Researcher: A lone tryptophan sits among the lysines and arginines of this site on rRNA small subunit methyltransferase H, from Enterobacteriaceae. The target sequence is: MRDGPLDMRMDPTRGQSAAEWLQTAEEDDIAWVIKTFGEERFGKRIARAIVERNRIQPMTRTKELAEVIAAAMPVKDKHKHPATRTFQAVRIWVTVNWRR

The starting antibody Fv is: VH: QVQLVQSGAELKKPGASVKLSCKASGYTFTSYDISWVKQATGQGLEWIGEIDPLSDTTYYNEKFKGRATLTADKSTSTAYMELRSLRSEDSAVYFCARSDEDLHAFIWGTGTTVTVSS VL: DIQMTQSPSSLSASVGDRVTITCKASDHIDKLLAWYQQKPGQAPRLLISGASTLHTGVPSRFSGSGTGKDYTLTISSLQPEDFATYYCQQYTPDSDTFGGGTKVEIK

Co-folded model of the target and the binder:
């Protein structure tokens, strides 16, 4: 996965970026999004790791998020990068919510 | 103290359905998963599936897909398992168990005996 | 699914004996393994998680070890309350499966 701004919006002039949302959302809301839209069994572990990392130093790059996710997984998926489902979930959420 | 208190014994006829309950206390209900496990008389343990009460997402053992339905009610901290089209081989003790994503080690409920006979 | 082969299926032992129970996984499970004790008419009781981590309140005579596919529960000096059936469980991300159980009986 290429490194870039942690944004994921269809229109970057409107709504919250992925970085902004992950920095301000409650841990349970992040876990809910990951589990619901990503079908990721370890969504609570990942959400906890994201919140803790953002408390130390807010993430602004996709590579930073990918590294946090990979470190949070108890085992790796044999056929996929460990961050794929979480990025999918966050992208869906940011895309759906810009119309709110 | 973490406690998982299950509903009372059930006597059913073949073809019926049963809905079992599992009331959780002593912890934040949405922070952990609830798994369901079957133990037939004189047999080992067989995992049925799990539900995450936060998101209502479920994962099922393939052997039980289509017959078992797991649900949760956050307002009462209660998990449910419905098993449909009951057969005599469904006679068993059914346990709920709290699990988490770190270790998935179970803290077990009290168990519910289901007897299916004509 | 990862198959768990637990052995022996039963054993007879005396108070004070060292008891060893094994579980072999059909694939690597990265120490994602728990051990449970169950007495008749009761729910299983967690003894060990993460292959070797003793659960709170479990006597130190219980220990677990293993890596890869091969795991062991040891009771260093069997006590009267330890006569029960023991189960292993693997809990990798794809599924949970249990071993067939080991009944520990008084000799």
């Amino acid at each position: 996965m290429r490194d870039g701004p942690l944004d994921m919006r269809m229109d970057p002039t409107r709504g919250q970026s992925a970085a902004e949302w992950l920095q301000t959302a409650e841990e349970d809301d992040i876990a809910w999004v990951i589990k619901t839209f990503g079908e990721e069994r370890f969504g609570k572990r990942i959400a906890r790791a994201i919140v803790e990392r953002n408390r130390i130093q807010p993430m602004t790059r996709t590579k930073e998020l990918a590294e946090v996710i990979a470190a949070a997984m108890p085992v790796k998926d044999k056929h996929k990068h460990p961050a794929t489902r979480t990025f999918q979930a966050v992208r869906i959420w940011v895309t759906v919510n810009w119309r709110r | 103290q973490v406690q998982l208190v299950q509903s009372g014994a059930e006597l059913k006829k073949p073809g019926a359905s049963v809905k079992l309950s599992c009331k959780a206390s002593g912890y934040t209900f949405t922070s952990y998963d609830i798994s369901w496990v079957k133990q037939a008389t004189g047999q080992g343990l067989e995992w049925i599936g799990e539900i995450d009460p936060l998101s209502d997402t479920t994962y099922y053992n393939e052997k039980f897909k289509g017959r078992a339905t797991l649900t949760a009610d956050k307002s009462t901290s209660t998990a449910y398992m419905e098993l449909r089209s009951l057969r005599s081989e469904d006679s068993a003790v059914y346990f709920c168990a709290r699990s988490d994503e770190d270790l998935h080690a179970f803290i077990w409920g009290t168990g519910t005996t289901v007897t299916v006979s004509s | 699914d990862i198959q768990m082969t637990q052995s022996p299926s039963s054993l007879s032992a005396s108070v004070g004996d060292r008891v060893t129970i094994t579980c072999k996984a059909s694939d690597h499970i990265d120490k994602l393994l728990a051990w449970y004790q169950q007495k008749p008419g009761q729910a299983p009781r967690l003894l060990i998680s993460g292959a070797s981590t003793l659960h709170t309140g479990v006597p130190s005579r219980f220990s677990g070890s293993g890596t890869g596919k091969d795991y062991t529960l040891t009771i260093s000096s069997l006590q009267p309350e330890d006569f029960a059936t023991y189960y292993c469980q693997q809990y990798t991300p794809d599924s949970d499966t249990f071993g067939g159980g080991t009944k520990v009986e008084i000799k």

Modeller: I call its heavy and light chains HC and LC, with numbering sequential along each chain. Residues without either label belong to the target, like that tryptophan, W32. Every structure and binding outcome here is predicted, and none is measured.

Researcher: With the starting design as the baseline, what does HC E50M + HC S55K + LC P93T do?

Modeller: It underperforms badly in silico, with no reliable pose. In the baseline, HC E50 forms a salt bridge with R41, HC S55 rests against W32, and LC P93 lies on F42 and V75. Removing an acid and adding a lysine probably suits this basic surface poorly, though the effects can't be separated.

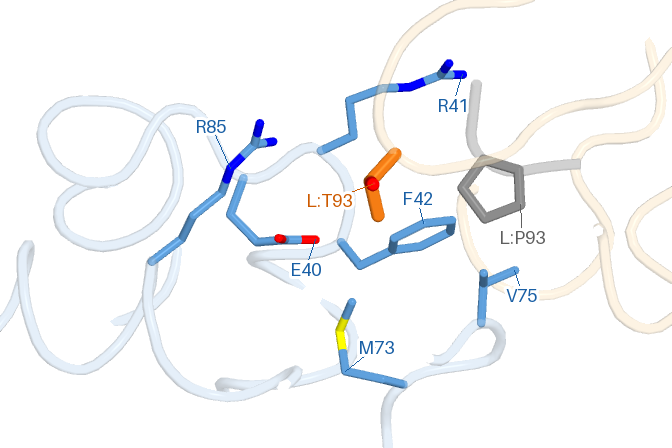
LC P93T near R41, F42 and V75, with the old side chain gray, the new one orange and target residues blue. Dashes in these pictures mark polar contacts in a single prediction; the text counts only contacts that most of the models share.

Researcher: And HC D52Y + HC L54V + LC D30Y?

Modeller: Predicted binding is far weaker, and the complex is too uncertain to read. HC D52 in CDR-H2 pairs with K35 and K44, a charge match tyrosine cannot supply. HC L54 lies against D28 and K44, while LC D30 only grazes V75.

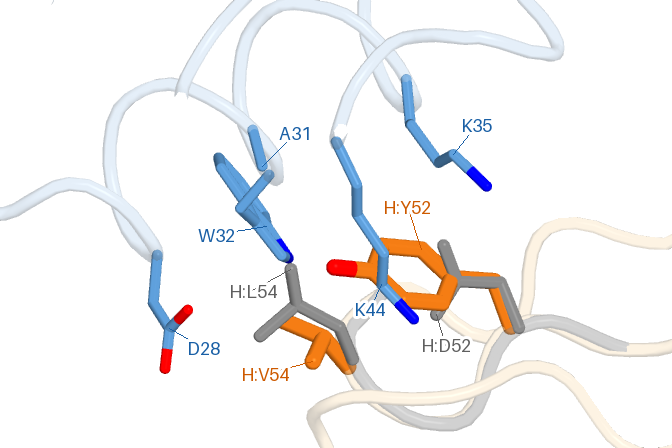
HC D52Y + HC L54V laid onto the earlier pose, by D28, W32, K35 and K44.

Researcher: What about HC E101T + HC D102S, in CDR-H3?

Modeller: This candidate underperforms heavily in silico and yields no dependable structure. HC E101 pairs with K35 and hydrogen-bonds to the backbone from G43 to R45, and HC D102 pairs with R45 and R48. Losing these charges together may be too much for this baseline.

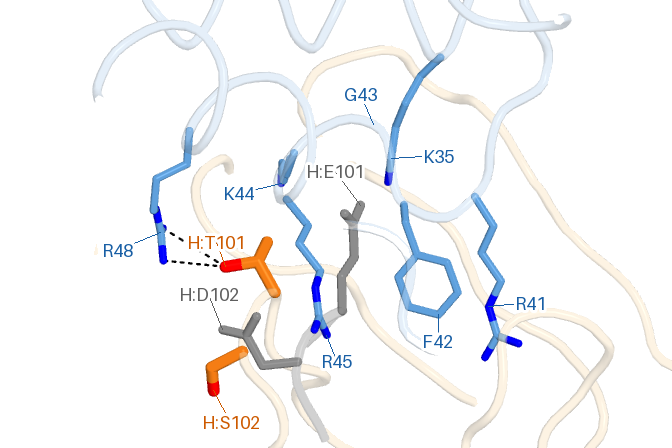
HC E101T + HC D102S beside K35, K44, R45 and R48.

Researcher: How does HC E101T + LC I29R + LC Y91W fare?

Modeller: It outperforms in silico and becomes the baseline. HC T101 gives up the K35 salt bridge but lies against K44 and keeps a backbone hydrogen bond to R45. LC R29 reaches K76, where isoleucine had no stable contact, and LC W91 brushes R41 and V75. The glutamate is evidently dispensable here, but no single substitution can claim the gain.

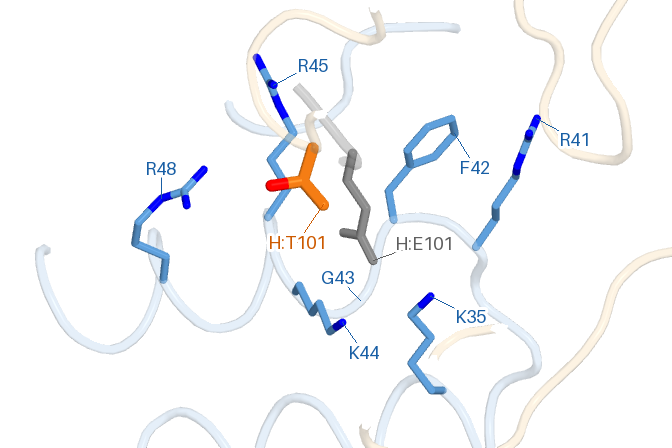
HC E101T next to K35, F42, K44 and R45.

Researcher: What happens with HC T30R + HC S55V?

Modeller: Predicted binding is much weaker. HC R30 keeps its backbone bond to K44 and adds a salt bridge with D28, and HC V55 touches K35 as well as W32. But HC D33 and HC T57 lose hold of K35, so the branched valine may be disturbing its neighbours.

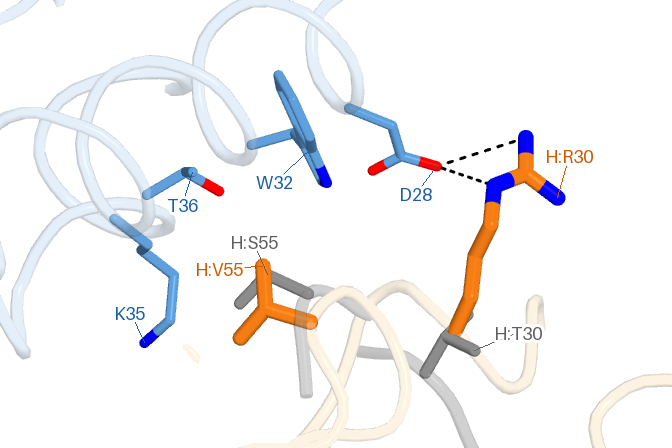
HC S55V + HC T30R with D28, W32 and K35.

Researcher: Take HC T101R + LC W91R + LC D96N.

Modeller: That underperforms by a wide margin in silico, without a credible pose. Arginines replace residues facing K44, R45 and R41, while LC D96, a salt-bridge partner of R41, turns neutral. Charge repulsion is a likely explanation.

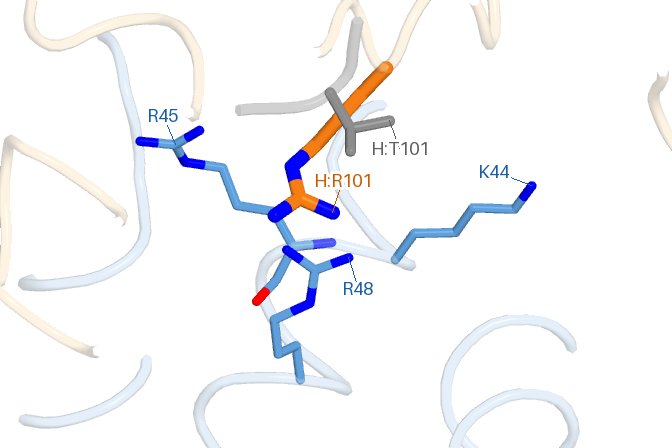
HC T101R facing K44, R45 and R48.

Researcher: And HC E50Q + LC P93Y?

Modeller: Predicted binding is weaker. HC Q50 reduces the R41 salt bridge to a hydrogen bond. LC Y93 reaches beyond the proline's V75 contact to M73, D77 and R85, and hydrogen-bonds to E40. That broader coverage may not repay the lost charge.

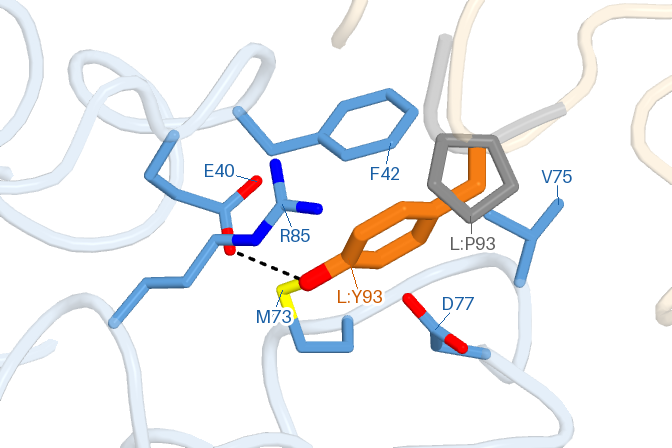
LC P93Y among E40, M73, V75, D77 and R85.

Researcher: What of HC T30R + HC Y59K?

Modeller: Predicted binding is stronger, and both substitutions enter the baseline. HC R30 again pairs with D28, an acid the threonine did not engage. HC K59 retains the tyrosine's hydrogen bond to the E39 backbone and its packing with R41, though it sits near the like-charged R85. Since HC T30R works in this company, HC S55V looks the likelier cause of the earlier drop.

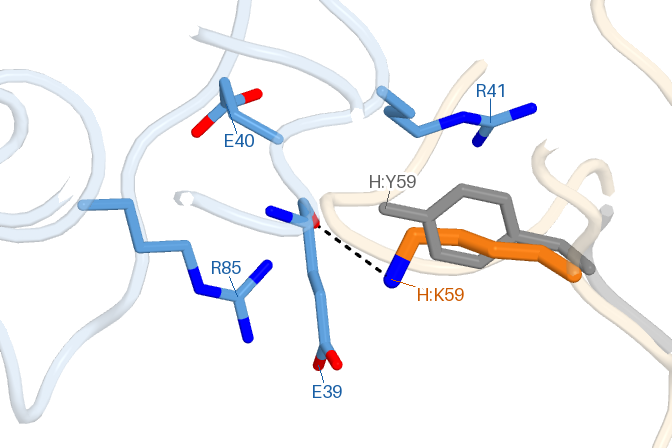
HC Y59K alongside E39, R41 and R85.

Researcher: How about HC D33L + HC S55G + HC T57N + HC T101R?

Modeller: In silico it underperforms severely, and no pose can be trusted. Leucine cannot replace the salt bridges from HC D33 to K35 and K44, and arginine again lands beside R45. The residues resting on W32 and K35 change too, so the cause stays uncertain.

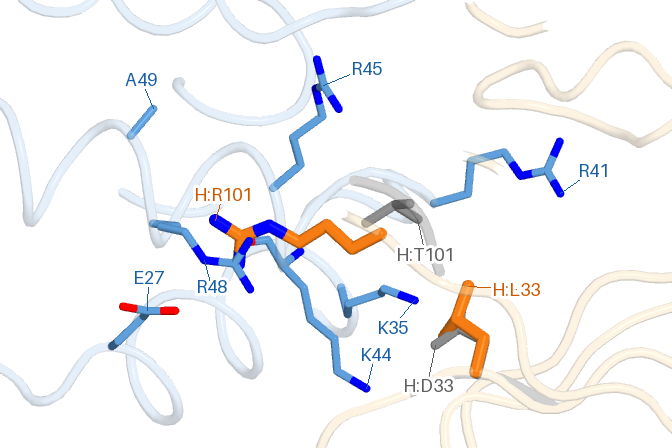
HC T101R + HC D33L laid onto the earlier pose, near K35, K44, R45 and R48.

Researcher: What does HC D102S + HC A105M + LC R29K + LC L32A give?

Modeller: This candidate outperforms in silico and is the new baseline. LC R29 only skimmed the loop from P74 to K76, whereas LC K29 hydrogen-bonds to the backbone of A70, A71 and M73. That looks like a lysine capping a helix end, where exposed carbonyls welcome positive charge.

LC A32 withdraws from P74, and LC D30 now lies against that proline and pairs with R45. HC S102 trades the R45 and R48 salt bridges for a backbone bond to R45, and HC position 105 has no lasting contact either way. HC T101 and HC S102, unfavorable together earlier, now coexist, perhaps because the LC supplies an acid for R45.

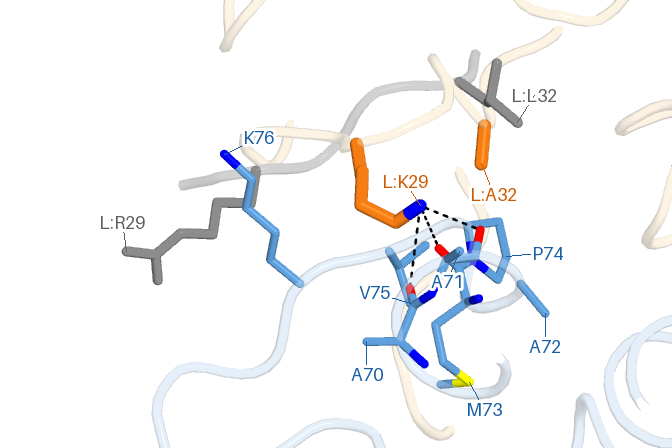
LC R29K + LC L32A by A70, A71, M73 and P74, with the old binder laid onto the new pose.

Researcher: And HC D52Y + HC L54V + LC P93I?

Modeller: Predicted binding is weaker. HC Y52 lies on W32 and K35 but forfeits the aspartate's salt bridges, and HC V54 leaves D28, A31 and K44 for W32. HC R30 and HC D33 also let go of K44. LC I93 covers V75 and D77 as proline does, so I suspect the loosened grip on K44.

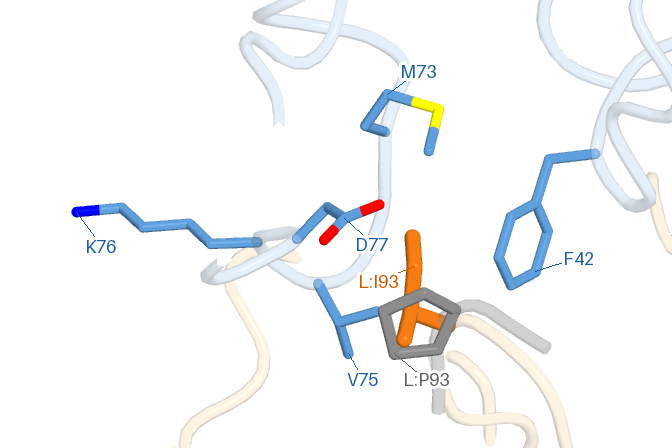
LC P93I beside V75, K76 and D77.

Researcher: What about HC T57S + HC K59F + LC K29R?

Modeller: It underperforms in silico. HC S57 stays on K35 and gains a bond to its backbone, while HC F59 spreads over E39, E40 and R41 without the lysine's hydrogen bond. LC R29 still reaches P74 and K76 but loses the capping bonds, which suggests arginine fits that helix end less well.

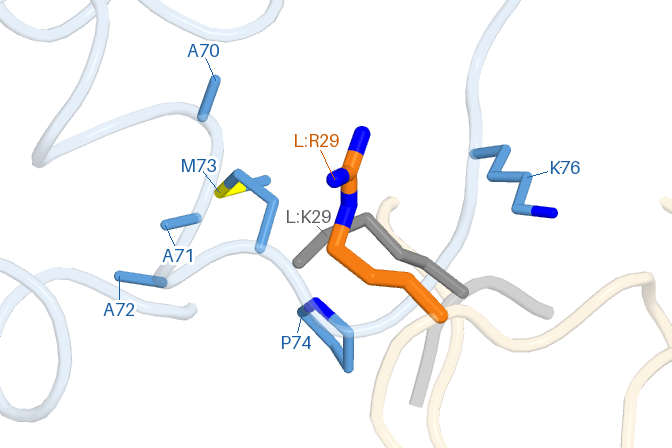
LC K29R with A70, A71, M73, P74 and K76.

Researcher: How does HC S55V + HC T57E do?

Modeller: Predicted binding is weaker, and the pose moves. HC V55 slips from W32 to K35, and HC E57 turns a packing contact with K35 into a salt bridge. Meanwhile HC D33 loses its pairing with K35, as does HC E50 with R41. The added acid seems to come at the expense of existing pairs, though the valine may be responsible.

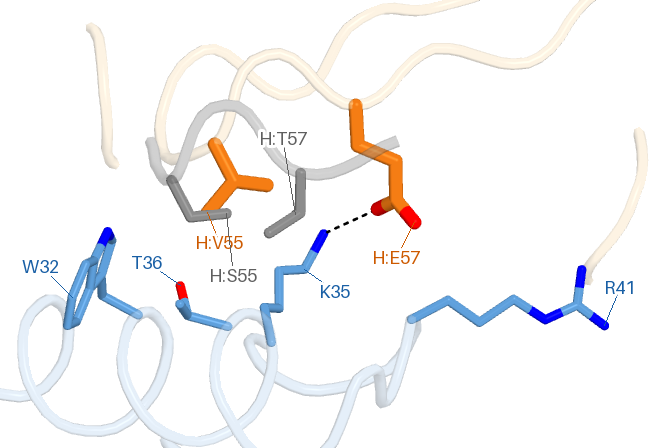
HC S55V + HC T57E near W32, K35 and R41.

Researcher: Consider HC D52W + HC L54M + LC K29W.

Modeller: Here predicted binding is far weaker. HC W52 and HC M54 gather on W32, and the salt bridges of HC D52 vanish, along with the holds of HC R30 on D28 and K44. LC W29 abandons the helix end for V75. Hydrophobic bulk appears a poor exchange for these polar contacts.

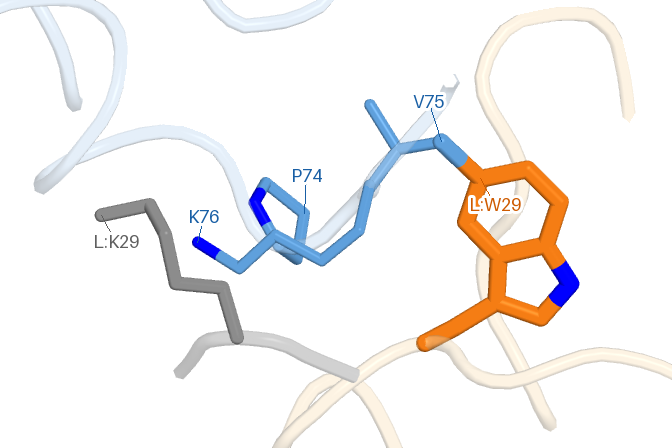
LC K29W by P74, V75 and K76, with the old binder laid onto the new pose.

Researcher: And HC D33N + HC D52N + LC D27Y?

Modeller: The candidate underperforms sharply in silico, with no settled pose. Asparagine keeps aspartate's size, so the result suggests that K35 and K44 need the charge itself. However, LC D27Y also removes a salt bridge with K76, which clouds that inference.

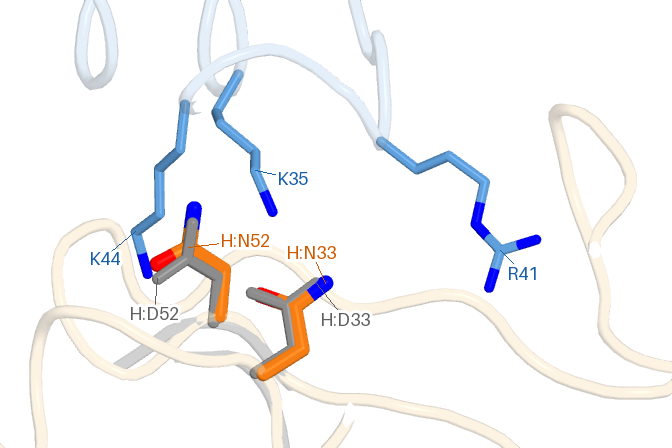
HC D52N + HC D33N laid onto the earlier pose, around K35, R41 and K44.

Researcher: What comes of HC E50S + LC D27Y?

Modeller: Much weaker predicted binding, again without a usable structure. R41 loses its HC acid and K76 its LC acid, and neither serine nor tyrosine restores the charge. Either loss could matter.

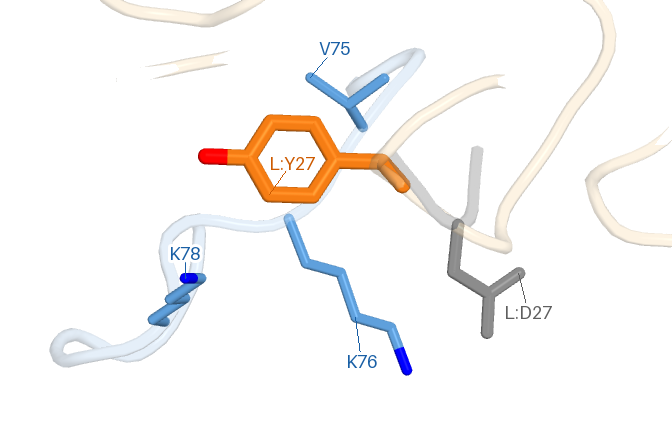
LC D27Y next to V75, K76 and K78.

Researcher: How about HC S55H + LC H28I + LC K29L + LC A32M?

Modeller: It greatly underperforms in silico, and its placement is unresolved. Leucine cannot make the side-chain hydrogen bonds of LC K29. LC H28 and LC A32 only brush the P74 loop, and larger residues at LC position 32, or at HC position 55 beside W32, might crowd the interface.

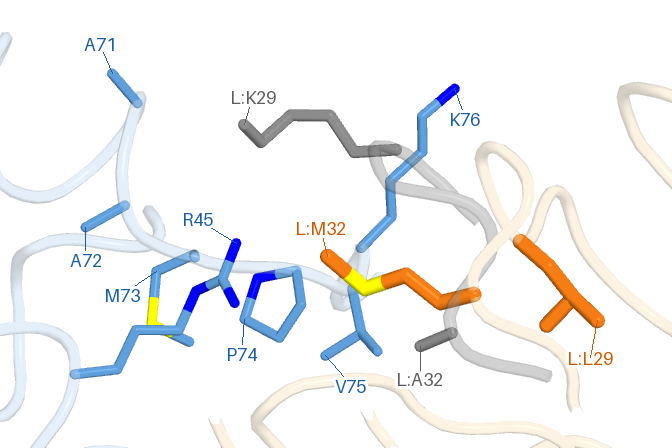
LC K29L + LC A32M laid onto the earlier pose, near A71, M73, P74 and V75.

Researcher: And HC Y32S + HC E50I?

Modeller: Predicted binding is far weaker. HC position 32 grazes K44 before and after, whereas HC I50 keeps only a faint contact with R41 in place of the salt bridge. That loss is the likeliest reason, although the tyrosine could also support its own loop.

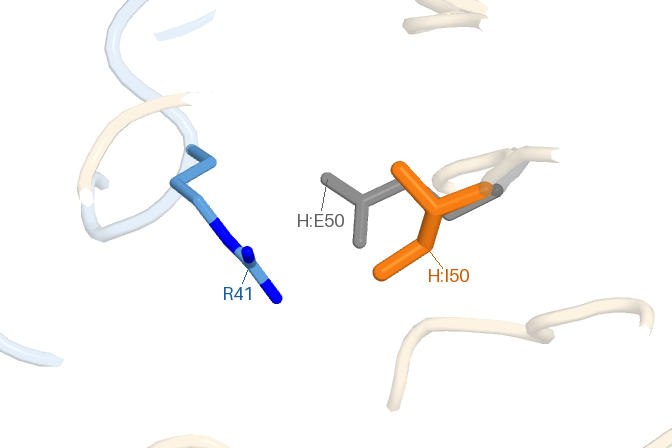
HC E50I facing R41.

Researcher: Which design is best overall?

Modeller: The current baseline, which far outperforms the start in silico and has a confidently modelled interface. It carries HC T30R + HC Y59K + HC E101T + HC D102S + HC A105M + LC I29K + LC L32A + LC Y91W.

Its sequence is: VH: QVQLVQSGAELKKPGASVKLSCKASGYTFRSYDISWVKQATGQGLEWIGEIDPLSDTTKYNEKFKGRATLTADKSTSTAYMELRSLRSEDSAVYFCARSDTSLHMFIWGTGTTVTVSS VL: DIQMTQSPSSLSASVGDRVTITCKASDHKDKALAWYQQKPGQAPRLLISGASTLHTGVPSRFSGSGTGKDYTLTISSLQPEDFATYYCQQWTPDSDTFGGGTKVEIK

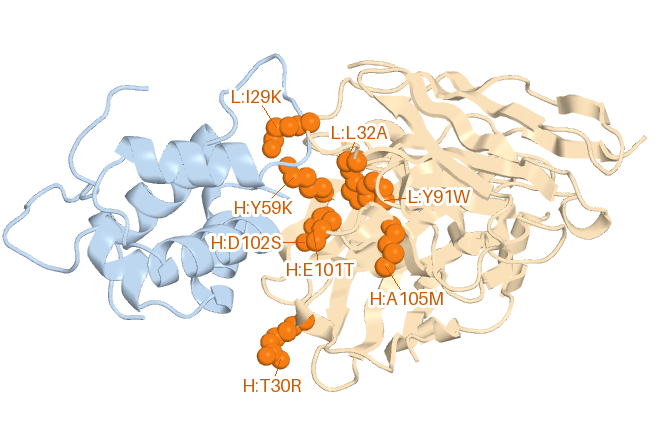
The whole final complex, with the target pale blue, the binder pale orange and side chains that differ from the start as orange spheres.

Researcher: So what does this target want from a binder?

Modeller: The predictions favor acids placed against its basic residues: HC D33 and HC D52 for K35 and K44, HC E50 and LC D96 for R41, LC D27 for K76, and LC D30 for R45. They favor positive charge where it has a partner, with LC K29 at the helix end and HC R30 beside D28. Small polar residues suit HC position 55 against W32, and can serve at HC positions 101 and 102 when R45 has an acid nearby. HC L54 and LC P93 provide packing.

They disfavor neutralizing HC E50 or HC D52, putting arginine at HC position 101, enlarging HC S55, and making LC K29 hydrophobic. Every substitution is seen in combination, so these preferences are inferred from recurring patterns.